Engineer: A glycine sits in a helix at this binding site, and a binder tryptophan lies over the spot where a side chain would otherwise be. The target is an Actinoplanes protein containing the putative catalytic core domain of the NTP pyrophosphohydrolase MazG.

Its sequence is: MDIWAEAKRWRSFLDERNGTSDLELTLRILKLTEESGEAAQAWIGMLGQNPRKGVTHTREQVAGELADVVFTALVALESIGVDAEEAVRSCAVKAATYLPPE

The starting minibinder, 73 residues long, is: GLSKEERKKIVQETAAEIGALFAVAKNLIKRDKLPKEDEAQIQKVMDKVTKAWKGVFSHEEDQELFEELIAGY

This is the structural model for those sequences.
């Protein structure tokens, strides 16, 4: 499975189904925003930090929500016309400049 | 934990960021004169975002403030 190829394929599917208007692309960004909230809720649920609810989520559910955030972001990158693999690689290179020297 | 005032600030900042995206979506709906069916589907997306982030806040007063602020966008 090539996740970069799957992100391109998913973007093409969405383009065919929904078009590529500014509104459609805005909705793809809103999807990422939704998934981020789901990940935060899953984390809170795993830690049992909501006193009304206690422990409601597993580590596997947290991992699933985080994976949804990642994949949704790759689709959004492709949707704005950039190569998602290249964009993520460039991000990691920039982030590495804040790490201590090896 | 966080004080009531610290939680209020977090709720306000979160609602502002999300609300700005909602405002953009609403402006594009008007600009592009979308039919009511499409507008209803887009509202469902915004409702899902609101629900997902409302659930992050554990205090009822924070959830109520969040919904109030979001509704203002």
């Amino acid at each position: 499975m090539d996740i970069w190829a799957e992100a391109k394929r998913w973007r093409s599917f969405l383009d065919e189904r929904n078009g590529t208007s500014d509104l459609e692309l805005t909705l793809r960004i809103l999807k990422l925003t939704e998934e981020s909230g789901e990940a935060a809720q899953a984390w809170i649920g795993m830690l049992g930090q909501n006193p009304r609810k206690g422990v409601t989520h597993t580590r596997e559910q947290v991992a699933g929500e985080l994976a949804d955030v990642v994949f949704t972001a790759l689709v959004a990158l492709e949707s704005i016309g950039v190569d998602a693999e290249e964009a993520v690689r460039s991000c990691a290179v920039k982030a590495a400049t804040y790490l201590p020297p090896e | 934990g966080l004080s009531k005032e610290e939680r209020k600030k977090i709720v306000q900042e979160t609602a502002a960021e999300i609300g700005a995206l909602f405002a953009v979506a609403k402006n594009l709906i008007k600009r592009d004169k979308l039919p009511k069916e499409d507008e209803a589907q887009i509202q469902k997306v915004m409702d899902k975002v609101t629900k997902a982030w409302k659930g992050v806040f554990s205090h009822e007063e924070d959830q109520e403030l969040f919904e109030e602020l979001i509704a203002g966008y």

Analyst: That pair is the target's Gly37 and the binder's Trp53. All structures and changes in binding here come from computation, not measurement. Each design makes one replacement in the parent sequence, meaning the best binder so far.

Engineer: Gly55, in the binder's second helix, only grazes the target's Gln41. Is the glycine 55 to tyrosine variant predicted to be the better binder?

Analyst: No, it is predicted to be comparable, and the parent sequence stays. Tyr55 rests against the target's Gln41, and the binder's Val49 picks up the target's Thr33, but the added contact brings no evident benefit.

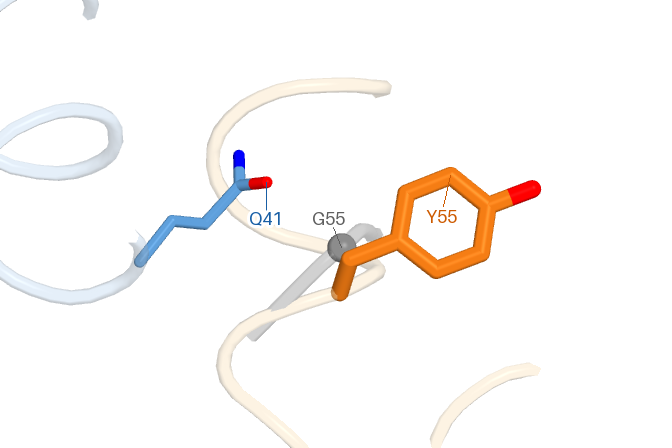
Glycine 55 to tyrosine beside the target's Gln41, with the old residue in gray, the new one in orange and target residues in blue. Each close-up shows one of several predicted models, with close polar atoms joined by dashes; the text follows the consensus of the predictions, so the two can differ.

Engineer: Ile42, in the same helix, sits against the target's Leu23 and Leu27. With isoleucine 42 to alanine as the only difference, does predicted binding remain the same?

Analyst: No, it is predicted to increase greatly, and this design becomes the parent sequence. Ala42 still touches both leucines, and the binder's Ser58 now meets the target's Asn50. Isoleucine is probably too bulky here, whereas a methyl group lets the helices settle together.

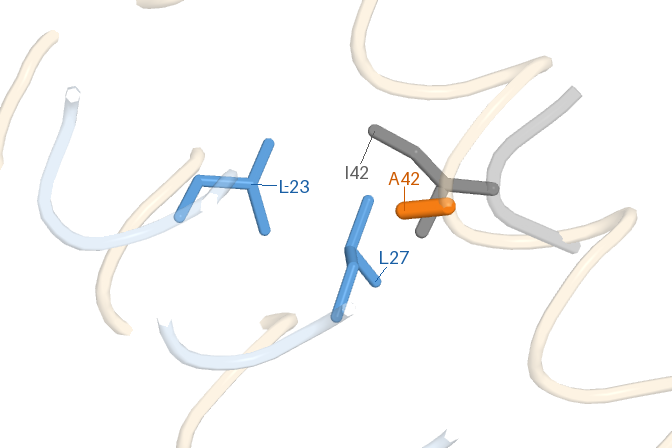
Isoleucine 42 to alanine, with the target's Leu23 and Leu27.

Engineer: Val49, further along that helix, contacts the target's Leu30 and Glu34. Suppose I introduce valine 49 to phenylalanine. What happens to binding?

Analyst: Predicted binding decreases sharply, so valine stays. The variant has no reliable placement on the target, which leaves its contacts unknown. A plausible reading is that the ring cannot fit the space valine fills.

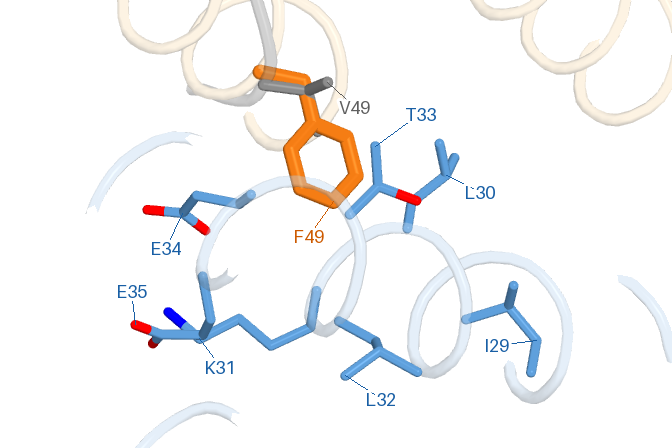
Valine 49 to phenylalanine, overlaid on the parent's pose, with the target's Ile29 through Glu35.

Engineer: Ile18, in the binder's first helix, now has only marginal contact with the target's Thr33. Is binding impaired by isoleucine 18 to asparagine?

Analyst: No, it is predicted to be preserved, and the parent sequence is unchanged. Asn18 lies against Thr33, while the binder's Val56 gains the target's Ile44. This position seems not to need a hydrophobic side chain.

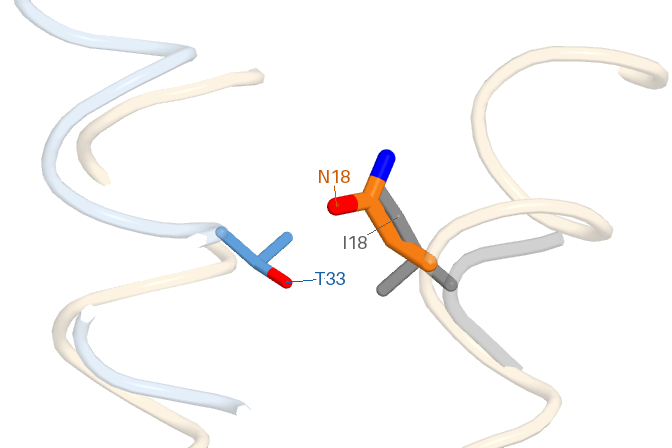
Isoleucine 18 to asparagine, next to the target's Thr33.

Engineer: Ala25, also in the first helix, brushes the target's Leu23 and Thr26. With alanine 25 to leucine, is the binder expected to hold on more firmly?

Analyst: No, far less firmly in the prediction, so alanine stays. Leu25 reaches the target's Leu23, Thr26, Leu27 and Leu30, and its neighbors rearrange. The binder's Asp38, Gln41 and Val45 gain the target's Leu23, Leu27 and Leu30 respectively, while the binder's Ile29 loses Leu23 and its Ala42 loses Leu27. The leucine probably acts as a wedge, making contacts of its own while disturbing a close fit.

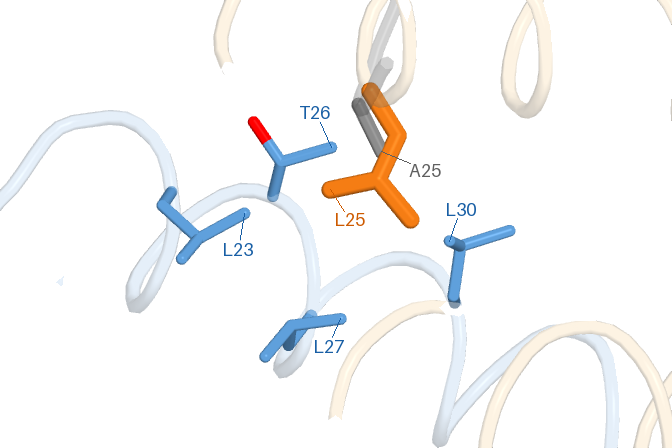
Alanine 25 to leucine, among the target's Leu23, Thr26, Leu27 and Leu30.

Engineer: Ser58, in a binder loop, touches the target's Asn50. Does serine 58 to aspartate give a better predicted binder?

Analyst: No, the two are predicted to be comparable, and the replacement is not kept. Asp58 touches the same asparagine, and its negative charge appears to add nothing.

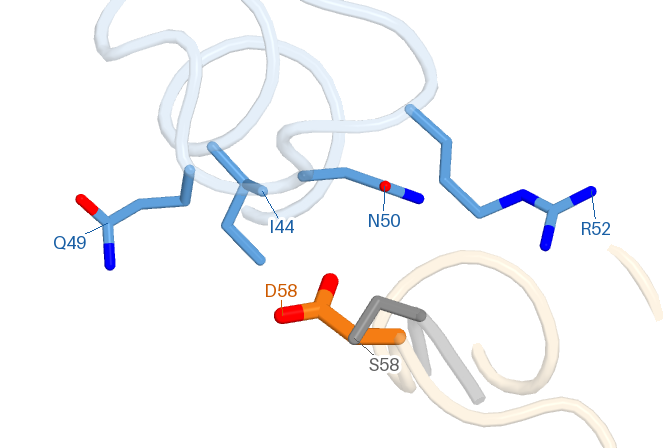
Serine 58 to aspartate, with the target's Ile44, Gln49, Asn50 and Arg52.

Engineer: Its loop neighbor His59 makes no consistent contact with the target. If histidine 59 to asparagine is the only change, does binding remain the same?

Analyst: Yes, computed binding is about the same, so the parent sequence stands. Asn59 does not engage the target either, which likely explains the indifference.

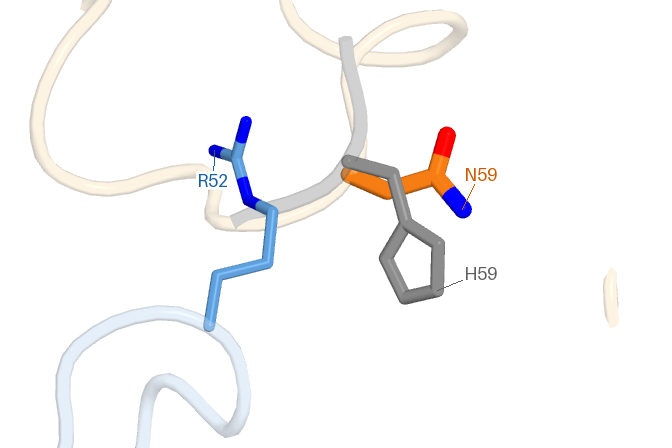
Histidine 59 to asparagine, shown with the target's Arg52.

Engineer: Met46, in the binder's second helix, just skims the target's Leu30. What happens to binding if I introduce methionine 46 to lysine?

Analyst: Predicted binding stays put, and methionine is retained. Lys46 has no lasting contact with the target, while the binder's Val45 gains Leu30. The position is probably peripheral enough for a charge to point into solvent.

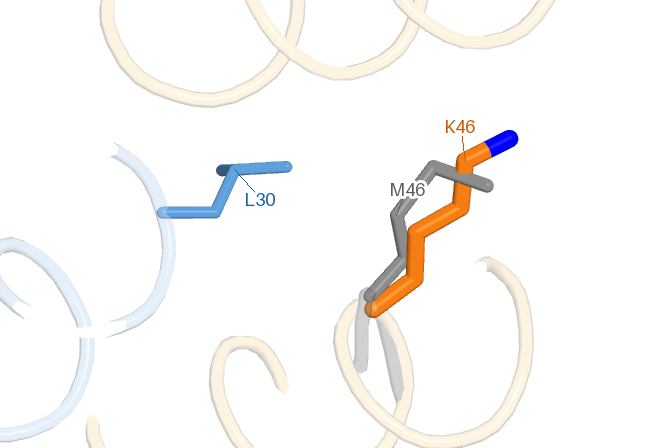
Methionine 46 to lysine, with the target's Leu30.

Engineer: The binder's own Gln41, in the second helix, lightly touches the target's Leu27. Does glutamine 41 to arginine impair binding?

Analyst: Not at all; predicted binding is greatly enhanced, and Arg41 joins Ala42 in the parent sequence. The arginine lies against the target's Asn18 and forms a salt bridge with the target's Glu24. Its length and positive charge seem to recruit polar partners beside the leucine patch that glutamine leaves unused.

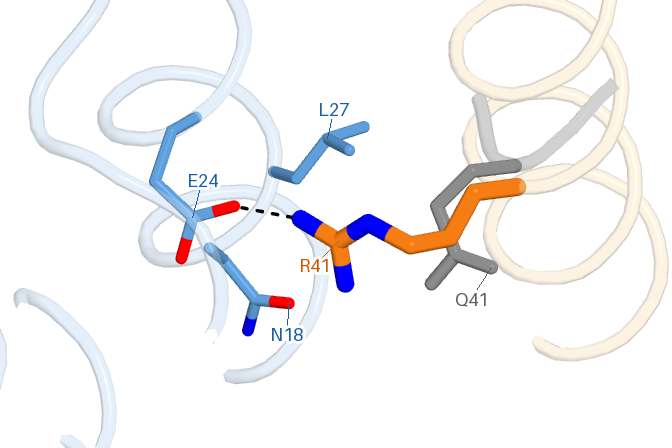
Glutamine 41 to arginine, with the target's Asn18, Glu24 and Leu27.

Engineer: The binder's Ala42 nestles against the target's Leu23 and Leu27. Given alanine 42 to aspartate, would the binder grip more firmly?

Analyst: No, it is expected to grip less firmly, so alanine stays. Asp42 keeps Leu27 but loses Leu23, although the binder's Asp38, Arg41 and Val45 gain the target's Leu23, Leu27 and Leu30 respectively. Placing a carboxylate against leucines probably costs it favorable contact with water. Taken with the isoleucine result, this suggests the position needs to be both small and nonpolar.

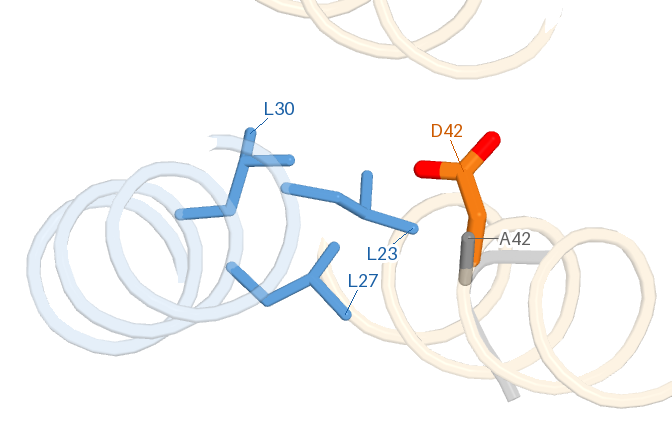
Alanine 42 to aspartate, with the target's Leu23, Leu27 and Leu30.

Engineer: The binder's Arg41 contacts the target's Asn18 and pairs with its Glu24. Is the arginine 41 to asparagine variant predicted to bind better?

Analyst: No, it is predicted to be much worse, and arginine remains. Asn41 loses both partners and scarcely reaches the target's Leu27. Two neutral amides now fall well short of arginine, which supports a role for reach and charge without separating the two.

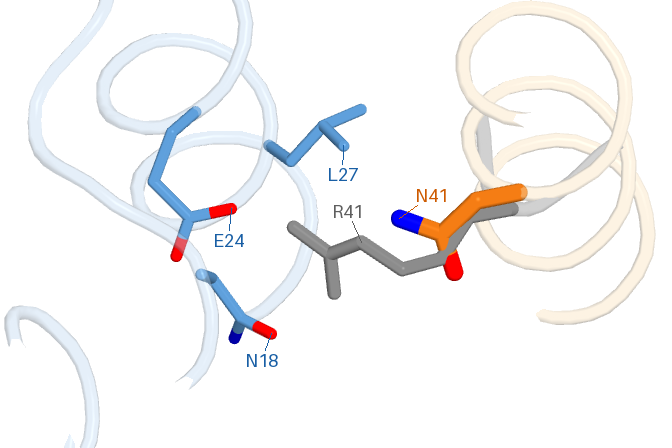
Arginine 41 to asparagine, with the target's Asn18, Glu24 and Leu27.

Engineer: Glu60, at the start of the binder's third helix, has no regular partner on the target. With glutamate 60 to proline alone, is binding unchanged?

Analyst: Yes, modelled binding is essentially unchanged, and the parent sequence stays. Pro60 does meet the target's Arg52, to no clear advantage. Proline is often tolerated at the beginning of a helix, which may be why it does no harm.

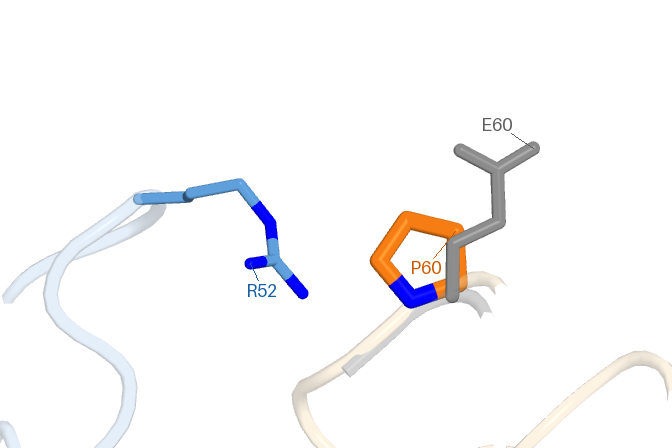
Glutamate 60 to proline, beside the target's Arg52.

Engineer: Lys51, in the binder's second helix, makes glancing contact with the target's Gln41. Say I introduce lysine 51 to tyrosine. How does binding respond?

Analyst: It holds level in the prediction, so lysine stays. Tyr51 is just as loosely associated with that glutamine, suggesting that neither side chain contributes much to the interface.

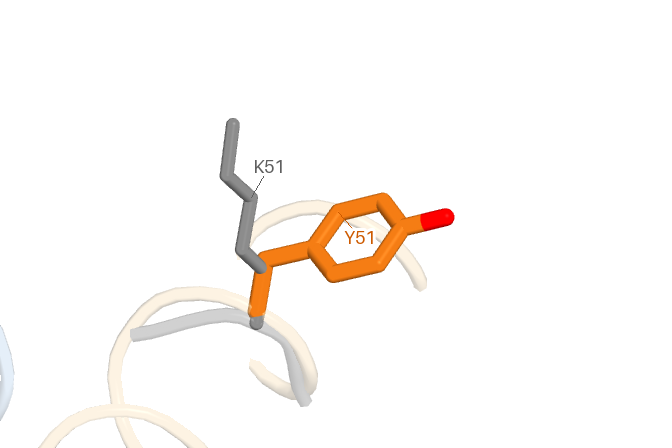
Lysine 51 to tyrosine, with no target residue near enough to be drawn.

Engineer: In the current parent sequence, the binder's Ser58 only grazes the target's Asn50. Is binding impaired by serine 58 to valine?

Analyst: No, it is predicted to be enhanced, and Val58 enters the parent sequence. Valine sits more fully against Asn50. Aspartate also touches that residue without a gain, though in an earlier parent, so the benefit may come from valine's branched, nonpolar surface more than from contact alone.

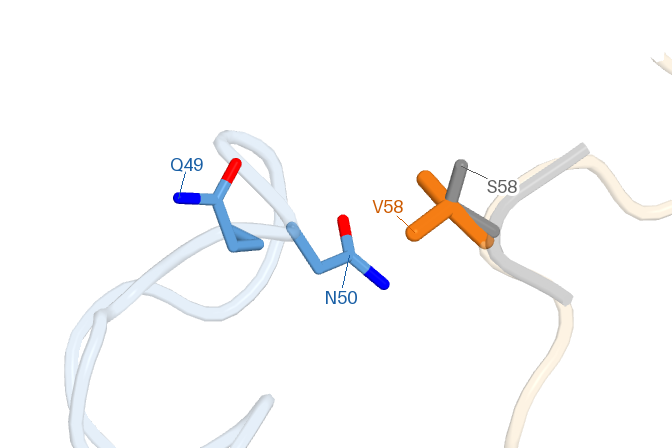
Serine 58 to valine, with the target's Gln49 and Asn50.

Engineer: Val45, in the binder's second helix, leans on the target's Leu27. Would valine 45 to glutamine make the binder hold on more firmly?

Analyst: No, it is predicted to hold about as firmly as before, and valine is kept. Gln45 contacts the target's Leu27, Leu30 and Lys31 and hydrogen bonds to its Glu34. Those extra contacts do not explain the flat result, though the cost of partly burying an amide might offset them.

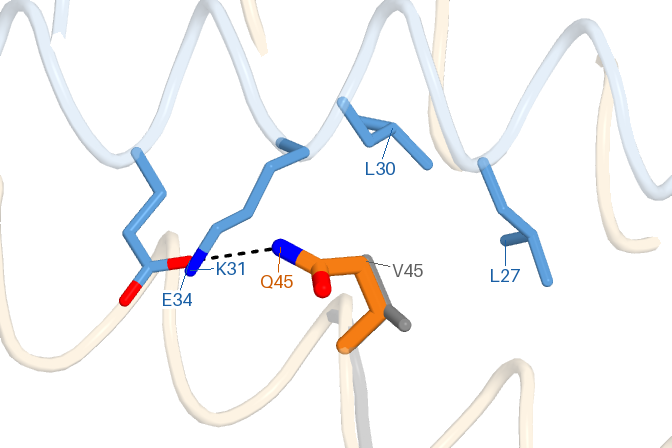
Valine 45 to glutamine, with the target's Leu27, Leu30, Lys31 and Glu34.

Engineer: Lys48, a turn along that helix, lies against the target's Glu34. Is lysine 48 to valine predicted to make a better binder?

Analyst: No, it is predicted to be worse, so lysine stays. Val48 still touches Glu34, while the binder's Arg41 gains the target's Leu27 and its Ala42 loses the target's Leu23. Lysine may offer a general attraction to the glutamate, although no salt bridge is modelled, and the shifted packing could also matter.

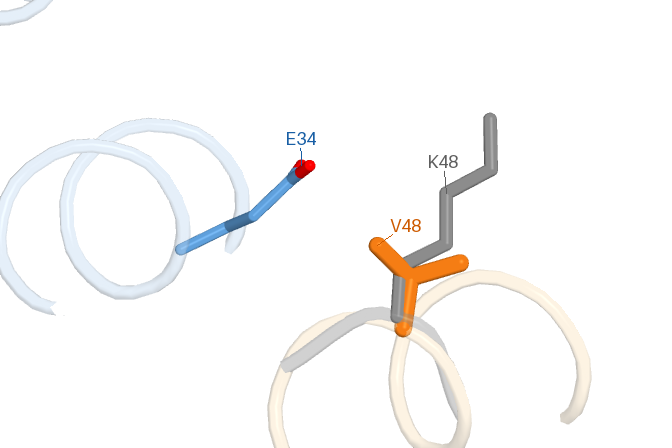
Lysine 48 to valine, next to the target's Glu34.

Engineer: Which design ranks highest overall?

Analyst: The one combining isoleucine 42 to alanine, glutamine 41 to arginine and serine 58 to valine. It is predicted to bind far better than the start, and its interface is modelled with confidence.

Its sequence is: GLSKEERKKIVQETAAEIGALFAVAKNLIKRDKLPKEDEARAQKVMDKVTKAWKGVFVHEEDQELFEELIAGY

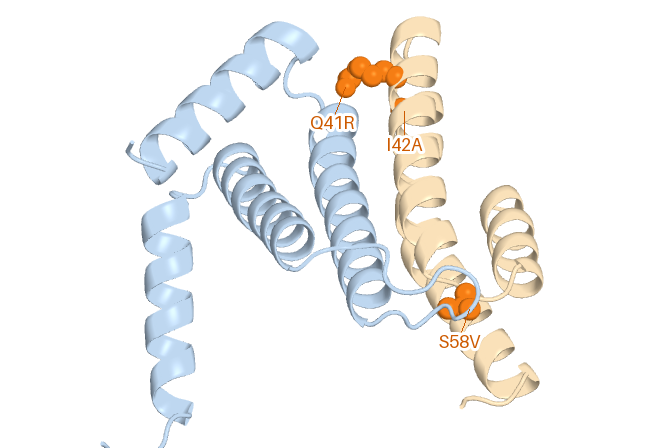
The whole final complex, with the target in pale blue, the binder in pale orange and the side chains that differ from the start as orange spheres.

Engineer: So what does this target want from a binder?

Analyst: The predictions favor a close, nonpolar fit over the target's Leu23, Leu27 and Leu30. On the binder, that means small side chains at 25 and 42 and a moderate one, valine, at 49. Around that core they favor a long positive side chain at binder position 41 to reach the target's Glu24, lysine over valine at 48 beside the target's Glu34, and valine at 58 against the target's Asn50.

Other modelled contacts are never varied, so their importance is inferred from structure alone. The binder's Leu21 and Phe22 cover the target's Leu30, and its Arg31 pairs with the target's Asp22. The binder's Ala52 and Trp53 lie over the target's Gly37, with the tryptophan hydrogen bonding to the backbone of the target's Thr33.

The replacements tried at binder positions 18, 45, 46, 51, 55, 59 and 60 leave predicted binding about level, even where they add contacts. The predictions favor avoiding extra bulk at 25, 42 and 49, a negative charge at 42, and shorter, neutral side chains at 41 and 48.